# Reading a nanobody interface with the exodeoxyribonuclease 7 small subunit

A lone arginine stands among the glutamates and aspartates of this site on the exodeoxyribonuclease 7 small subunit from Pseudomonadota. The site spans helices and loops, with alanine, leucine and valine providing nonpolar surface between the charges. The binder is a nanobody of 122 residues, whose framework carries the loops CDR1, CDR2 and CDR3.

Target sequence: MSPSKAKTAPAQANLPDDQAPPASFEAAVAELEALVDVMDSQNMGLDQLLTDYKRGAFLVKYCRDRLNQVRQEVTEIELGLNKPVAEGEQ

Starting design: EVQVVESGGGLVQPGGSLRLSCAASGFSLGGIGVLLGWYRQAPGNQHERVAIIYGGGITNYPDSVKGRFTISRDNAKNTGYLQMNSLKSEDTAVYYCATTRRRPGEPARGYWGQGTQVTVSS

The predicted pose of the binder on its target:
């Protein structure tokens, strides 16, 4: 008789995917390009392809988030350059 | 010349351990966009990936080897490794390291070694 192990999912916090961010935007792009080549390999099993796809999706999201952050920071710099005179202006 | 060469295979009893090496030449394993994986093929079967390192050092393994196999990379020696513990007869196969290398201005390219035989038998 094989007992089912009780799952303790209610006691575990919901964690994000087990992924690590790349070192930089450029590293993310380079890894994504290499990963596409790996996924084009013949004879990959469906599980391995899914795992690679999940990594790729994480990298795409990372790249999109970093581009959005840069866009937001540029907007904030432009707003700072156009701010009305405040106290202490030289 | 770009190549990878596997070594460290051999005959081992069930429950034993082996460490495979993947020596790279002509490029850096620690280079940006370089992925390293280990695959195996037993006679009559398709290739099965047993380990991969993604960027940032994240690794992945299929359930058949998870907890027994560990992939690693030593950038100073330009060498990848597969530590195989608690070996079983079904681990008998030719093992290949494979890497994807990106040259500046070109798409990534994959490279495979010639393989190293691992035999698990009593």
């Amino acid at each position: 008789m094989s007992p089912s192990k009780a799952k303790t999912a209610p006691a575990q916090a919901n964690l994000p995917d087990d992924q690590a961010p790349p070192a930089s935007f450029e590293a993310a792009v380079a890894e994504l390009e290499a990963l596409v080549d790996v996924m084009d390999s013949q004879n990959m099993g469906l599980d391995q392809l899914l795992t690679d796809y999940k990594r790729g999706a994480f990298l795409v999201k990372y790249c999109r988030d970093r581009l959005n952050q840069v866009r937001q920071e540029v907007t904030e710099i432009e707003l700072g350059l156009n701010k009305p005179v405040a106290e202490g202006e030289q | 010349e770009v190549q990878v060469v596997e070594s460290g295979g051999g005959l081992v009893q069930p429950g034993g351990s082996l460490r495979l090496s993947c020596a790279a030449s002509g490029f850096s394993l620690g280079g940006i966009g370089v992925l390293l994986g280990w695959y195996r093929q037993a006679p009559g079967n398709q290739h099965e990936r047993v380990a991969i390192i993604y960027g940032g050092g994240i690794t992945n393994y299929p359930d058949s080897v998870k907890g027994r196999f560990t992939i690693s990379r030593d950038n100073a020696k330009n060498t990848g490794y597969l530590q195989m513990n608690s070996l079983k007869s079904e681990d008998t196969a030719v093992y290949y390291c494979a890497t994807t290398r990106r040259r500046p201005g070109e798409p990534a390219r994959g490279y495979w070694g010639q393989g190293t035989q691992v035999t698990v038998s009593s």

Numbering is sequential along each chain and follows no antibody scheme, and the target's arginine is R55. Every structure here, and every rise, fall or lack of change in binding, is a computational estimate rather than a measurement. Each trial makes a mutation in the running best and is compared with it.

## Trial 1: T100I

Problem: What does T100I, in CDR3, do to predicted affinity for the target?

Solution: It lowers it sharply. Binder T100 rests against the target's helical residues A34, D37 and V38, whereas the isoleucine variant cannot be placed reliably on the target. Isoleucine keeps threonine's branching but trades its hydroxyl for extra hydrocarbon, so either bulk or lost polarity may be responsible. The starting design remains the running best.

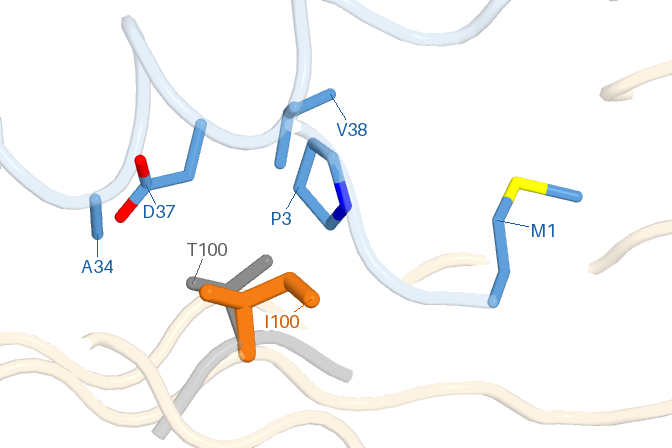
T100I is shown with the old side chain in gray, the new one in orange, and target residues including A34, D37 and V38 in blue. Each close-up shows one of several predicted models, with close polar atoms joined by dashes; some don't hold up in repeat predictions, and the text doesn't count them.

## Trial 2: G33W

Problem: Does G33W, in CDR1, reduce how well the binder is expected to hold the target?

Solution: Yes, the predicted hold is greatly reduced. Binder G33 just grazes target A30, E31 and A34, and with tryptophan no convincing complex emerges. Glycine has no side chain, so it probably lets the loop approach the helix more closely than a large ring allows. G33 stays.

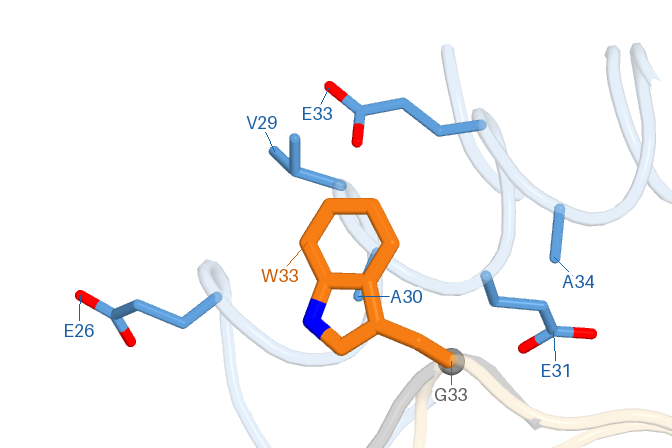
G33W is laid onto the earlier design's pose, near target A30, E31 and A34.

## Trial 3: G56A

Problem: Assume G56A is introduced in CDR2. Is binding predicted to drop?

Solution: No, it is predicted to rise. Glycine only brushes A20 and P21 in a target loop, while alanine packs against A20. The added methyl group plausibly fills a small nonpolar gap, and it may also steady the binder's backbone. G56A is carried forward in the new running best.

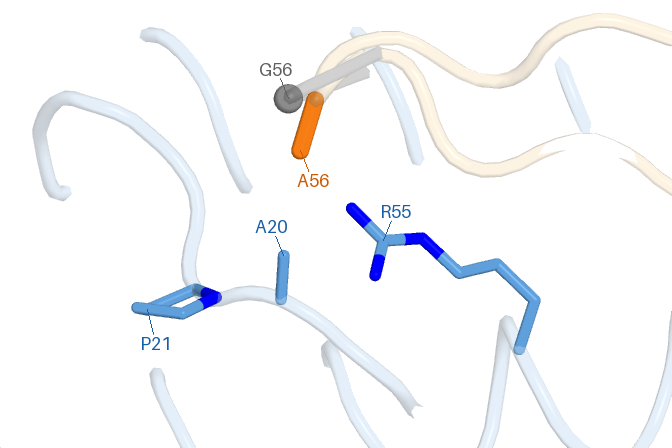
G56A is shown with target A20, P21 and R55.

## Trial 4: I58N

Problem: What does I58N, in CDR2, do to computed affinity?

Solution: It lowers it. Binder I58 lies against target Q19 and A20. Asparagine keeps the A20 contact and forms a hydrogen bond to the backbone of target D18, but no longer packs against Q19. In this design, the new bond apparently fails to repay the loss of nonpolar surface. The running best is unchanged.

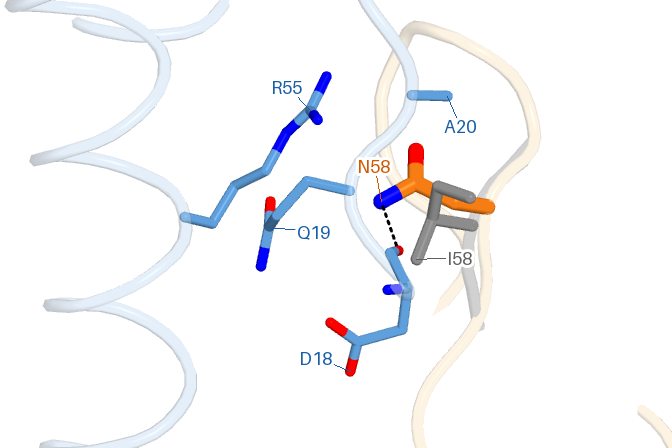
I58N appears beside target D18, Q19, A20 and R55.

## Trial 5: L35F

Problem: Does the binder mutation L35F, in CDR1, loosen the modelled hold on the target?

Solution: Yes, the modelled hold is far weaker. Binder L35 nestles against E31, A34 and the target's own L35, while the phenylalanine variant has no dependable bound arrangement. Both side chains are hydrophobic, which suggests that shape matters: a broad, rigid ring may not fit where leucine does. The leucine is retained.

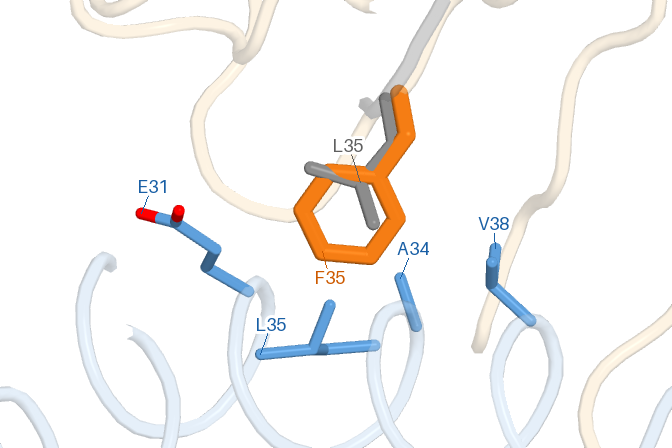
Binder L35F is overlaid on the earlier design's pose, with target E31, A34, L35 and V38.

## Trial 6: A56S

Problem: Suppose A56S is made in CDR2. Is binding predicted to fall?

Solution: Yes, it is predicted to fall steeply. Binder A56 packs against target A20, but with serine the binder's placement becomes uncertain. A hydroxyl is costly to bury without a hydrogen-bond partner, which may contribute, although the contacts do not explain so large an effect. A56 stays.

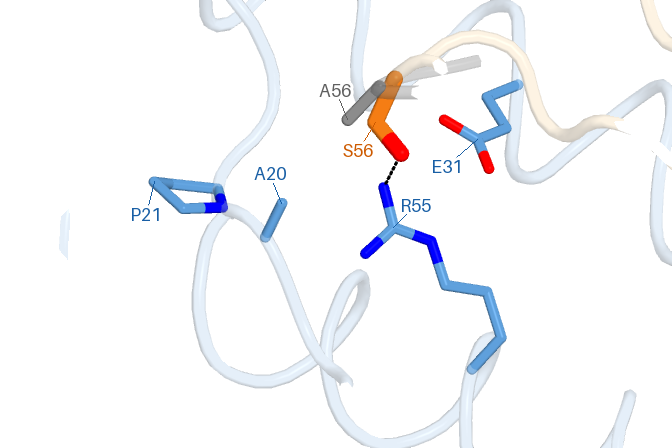
A56S is drawn with target A20, P21, E31 and R55.

## Trial 7: G55Y

Problem: How does G55Y, in CDR2, affect predicted affinity?

Solution: It lowers it greatly. Binder G55 uses its backbone to hydrogen-bond to target E31, and the tyrosine variant yields no trustworthy complex. Such a bond requires the main chain to come close, so a bulky ring probably crowds the target or changes the loop's turn. The running best keeps G55.

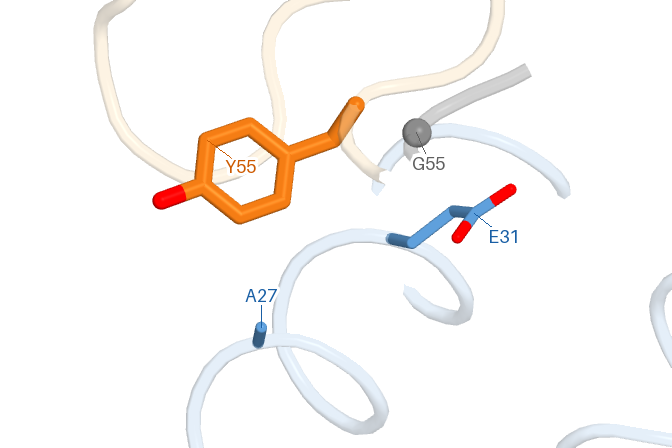
G55Y is shown near target A27 and E31.

## Trial 8: A108K

Problem: Does A108K, in CDR3, reduce the binder's expected grip?

Solution: No, the expected grip is about the same. Both alanine and lysine lean on target D37. A positive side chain beside an aspartate could form a salt bridge, but none appears, perhaps because the lysine's tip stays in water. The mutation is not carried forward.

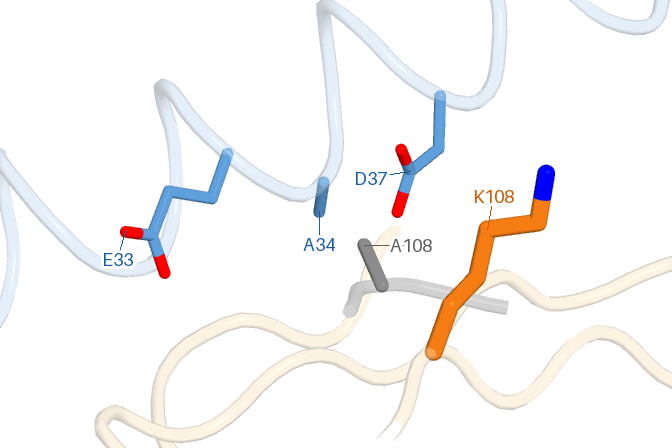
A108K appears with target E33, A34 and D37.

## Trial 9: G33Y

Problem: Assume G33Y is introduced in CDR1. Is binding predicted to drop?

Solution: Yes, it is predicted to drop a long way. Binder G33 skims target A27, A30, E31 and A34, while the tyrosine variant finds no clear position on the target. As with tryptophan, the likely cause is too little room between loop and helix. G33 is kept.

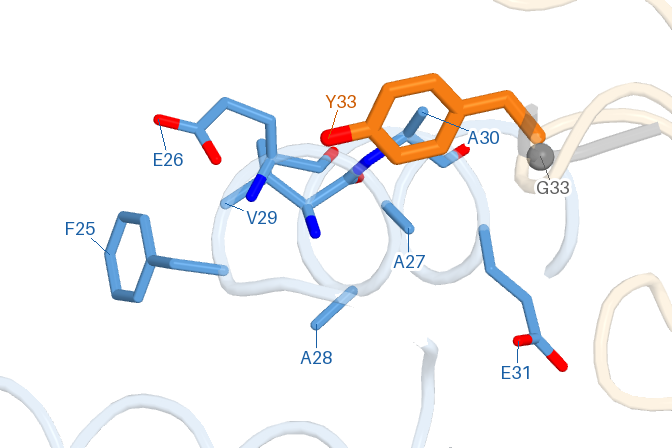
G33Y is laid onto the earlier design's pose, beside target residues F25 through E31.

## Trial 10: Y54I

Problem: What does Y54I, in CDR2, do to modelled affinity?

Solution: It lowers it severely. Binder Y54 presses against target L35 and R55 and hydrogen-bonds to D52. With isoleucine, the complex cannot be modelled with confidence. Isoleucine lacks tyrosine's reach, flat ring and hydroxyl, and this trial cannot separate those losses. Y54 remains.

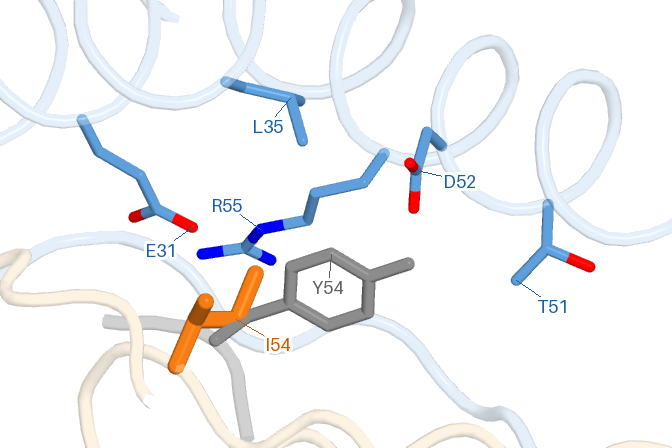
Y54I is superimposed on the earlier design's pose, with target L35, T51, D52 and R55.

## Trial 11: R102K

Problem: Does R102K, in CDR3, weaken the predicted hold on the target?

Solution: No, the predicted hold becomes firmer. In the running best, R102 packs against target E33 and forms a salt bridge with it. Lysine preserves both interactions and also lies against target A30. Its slimmer tip may settle more easily along the helix while supplying the same charge. R102K joins G56A in the running best.

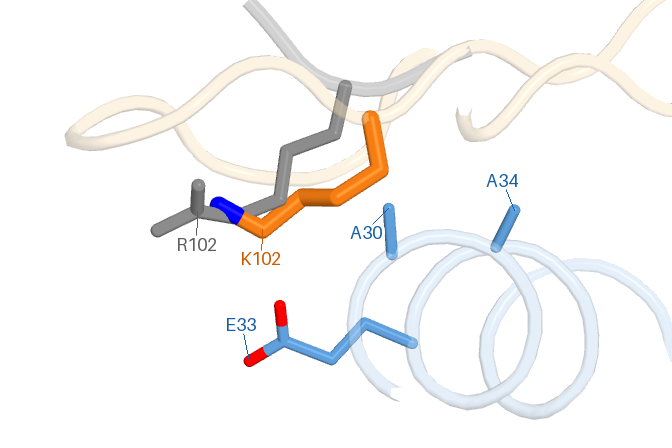
R102K is shown with target A30, E33 and A34.

## Trial 12: I58N

Problem: Assume I58N is introduced now, with both A56 and K102 in the binder. Is binding predicted to drop?

Solution: No, it is predicted to rise. Here binder I58 contacts target D18, Q19 and A20, and asparagine again keeps A20 while hydrogen-bonding to the D18 backbone. Elsewhere, binder Y54 loses its packing against target T51 and D52, and binder G55 loses a backbone hydrogen bond to target R55.

The same mutation fares worse in trial 4, and only R102K separates the two backgrounds. Its effect therefore seems to depend on context, though the contacts do not explain the reversal. I58N is carried forward with G56A and R102K.

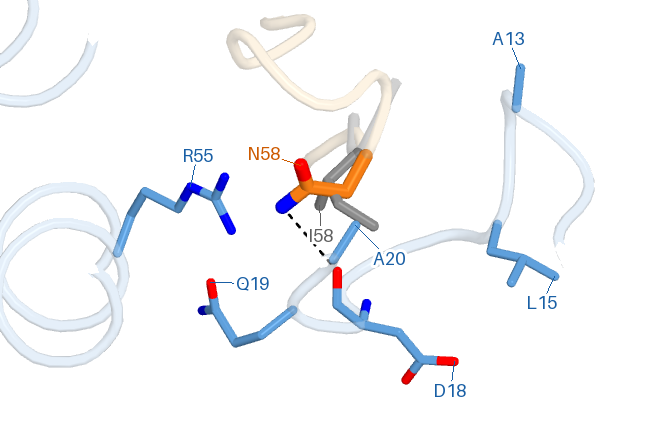
I58N is drawn among target L15, D18, Q19, A20 and R55.

## Trial 13: G33D

Problem: What does G33D, in CDR1, do to predicted affinity?

Solution: It lowers it sharply. Glycine sits lightly against target A27, A30, E31 and A34, and the aspartate variant has no reliable docking position. Repulsion from E31 may contribute, but uncharged rings also fare badly here, so crowding is the more general explanation. The running best stands.

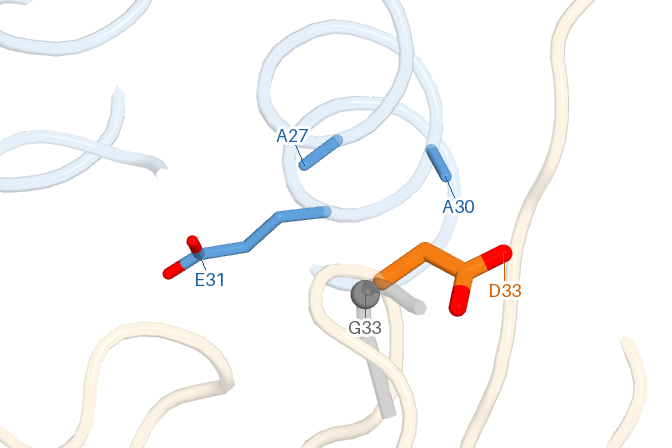
G33D is placed on the earlier design's pose, near target A27, A30 and E31.

## Trial 14: A56M

Problem: Does A56M, in CDR2, reduce how well the binder is computed to hold on?

Solution: Yes, the computed hold is much reduced. Alanine packs against target A20, and methionine extends that contact to P22 and A23. The contacts alone do not explain the loss, though fitting a long side chain may strain the loops. Together with the glycine and serine results, this suggests a spot suited to a single methyl group. A56 stays.

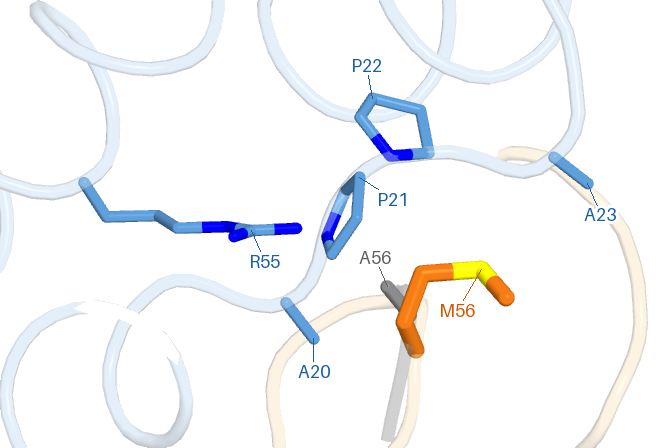
A56M appears beside target A20, P21, P22 and A23.

## Trial 15: G33R

Problem: Suppose G33R is made in CDR1. Is binding expected to decline?

Solution: Yes, a large decline is expected. Glycine's faint contact with target A27, A30, E31 and A34 gives way to an uncertain complex. Arginine's charge complements E31, yet it fails as aspartate does, which points to space or backbone shape as the constraint. G33 is retained.

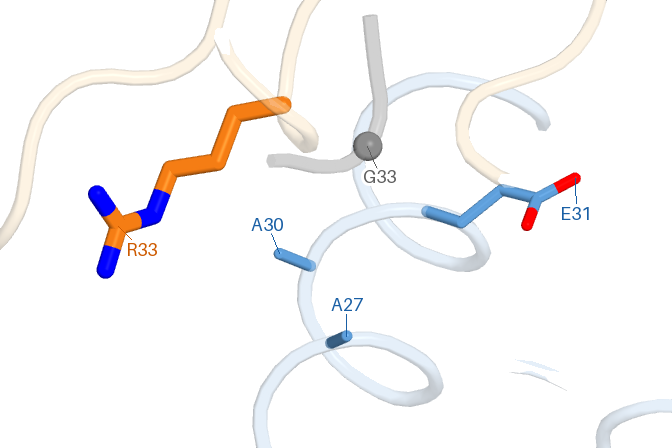
G33R is shown with target A27, A30 and E31.

## Trial 16: T100M

Problem: How does T100M, in CDR3, change computed affinity?

Solution: It lowers it greatly. Methionine meets the same target residues as threonine, A34, D37 and V38, so the contacts offer no explanation. Isoleucine and methionine are both larger and less polar than threonine, suggesting that a compact, polar side chain suits this position. T100 remains.

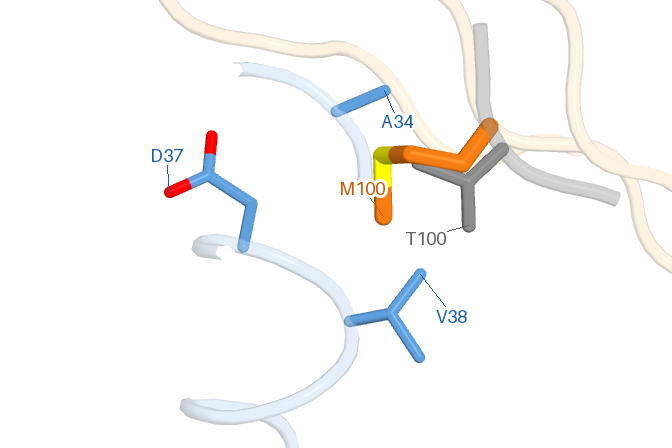
T100M is drawn with target A34, D37 and V38.

## Trial 17: G110A

Problem: Does G110A, in CDR3, loosen the predicted hold?

Solution: No, the predicted hold is essentially unaffected. Glycine and alanine each make only glancing contact with target D37, so there seems to be room for a methyl group. Binder Y39 and W112 gain packing against target Q42, without an evident overall benefit. The running best keeps G110.

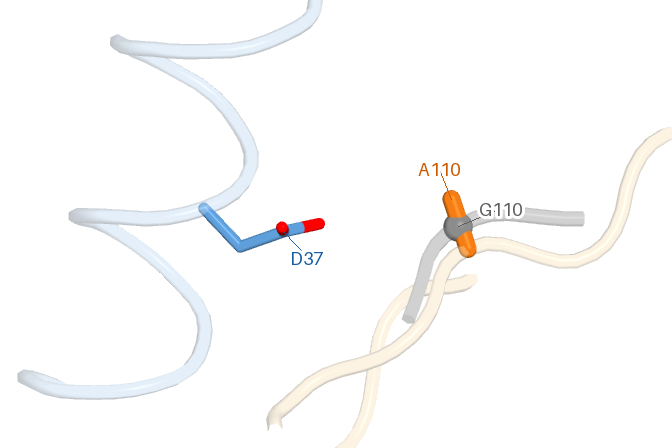
G110A is shown near target D37.

## Trial 18: G33K

Problem: Assume G33K is introduced in CDR1. Is binding predicted to drop?

Solution: Yes, it is predicted to drop steeply. Binder G33 lies just within reach of target A27, A30, E31 and A34, and the lysine variant gives no credible bound structure. Even a flexible side chain appears to be too much for this close approach. The mutation is set aside.

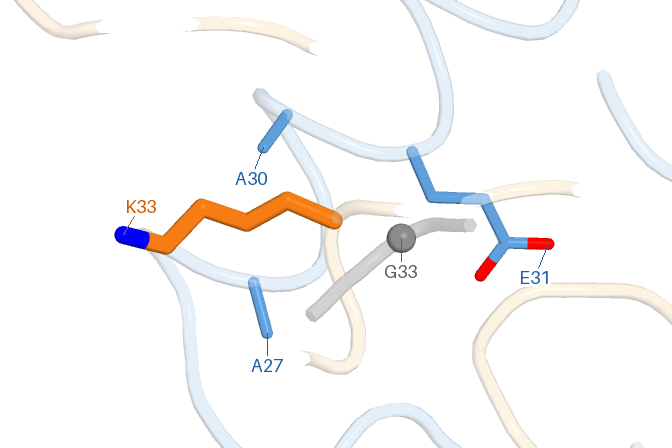
G33K appears with target A27, A30 and E31.

## Trial 19: G57W

Problem: What does G57W, in CDR2, do to expected affinity?

Solution: It lowers it drastically. Binder G57 has no consistent contact with the target, yet the tryptophan variant cannot be positioned with any certainty. No lost contact at this position accounts for that. Glycine may permit the turn that presents its neighbours, or the ring may collide with the nearby target chain. G57 stays.

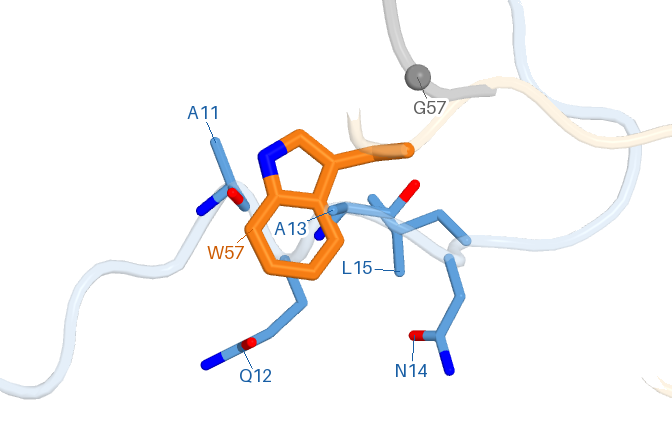
G57W is laid onto the earlier design's pose, with target residues A11 through L15.

## The overall best design

The best design carries G56A, I58N and R102K. It is predicted to bind far better than the starting design, and its interface is modelled with moderate confidence.

Final design: EVQVVESGGGLVQPGGSLRLSCAASGFSLGGIGVLLGWYRQAPGNQHERVAIIYGAGNTNYPDSVKGRFTISRDNAKNTGYLQMNSLKSEDTAVYYCATTRKRPGEPARGYWGQGTQVTVSS

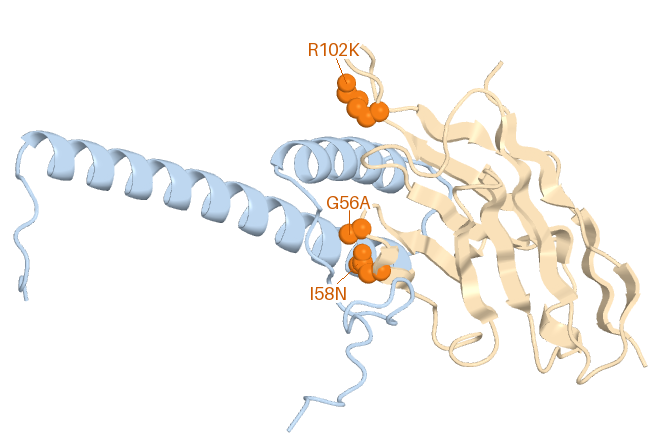
The whole final complex is shown with the target in pale blue, the binder in pale orange, and the side chains that differ from the start as orange spheres.

## What this target wants from a binder

Along the target helix that runs through A27 and V38, the predictions favor a close fit. Binder position 33 needs glycine, with aromatic, acidic and basic replacements all faring far worse. Leucine is preferred to phenylalanine at binder position 35, and threonine to larger hydrophobic residues at 100. At 102, a positive side chain pairs with target E33, and lysine does better than arginine.

Around target R55 and the neighbouring loop, the predictions favor a tyrosine at binder position 54, packing against target L35 and R55 and hydrogen-bonding to D52. It is best followed by small residues: G55, whose backbone bonds to target E31, A56 against target A20, and G57. Binder N58 reaches the backbone of target D18, but is favored only in the background containing K102.

Other contacts complete the modelled interface but go untested: binder I32 with target A27, binder R49 with target Q48 and D52, binder N60 with target D17 and T51, and binder H47 and W112 with target N43. Lysine at binder position 108 and alanine at 110 are tolerated without predicted gain.

Above all, the predictions favor avoiding added bulk at binder positions 33, 35, 55, 57 and 100, keeping the tyrosine at 54, and going no larger or more polar than alanine at 56.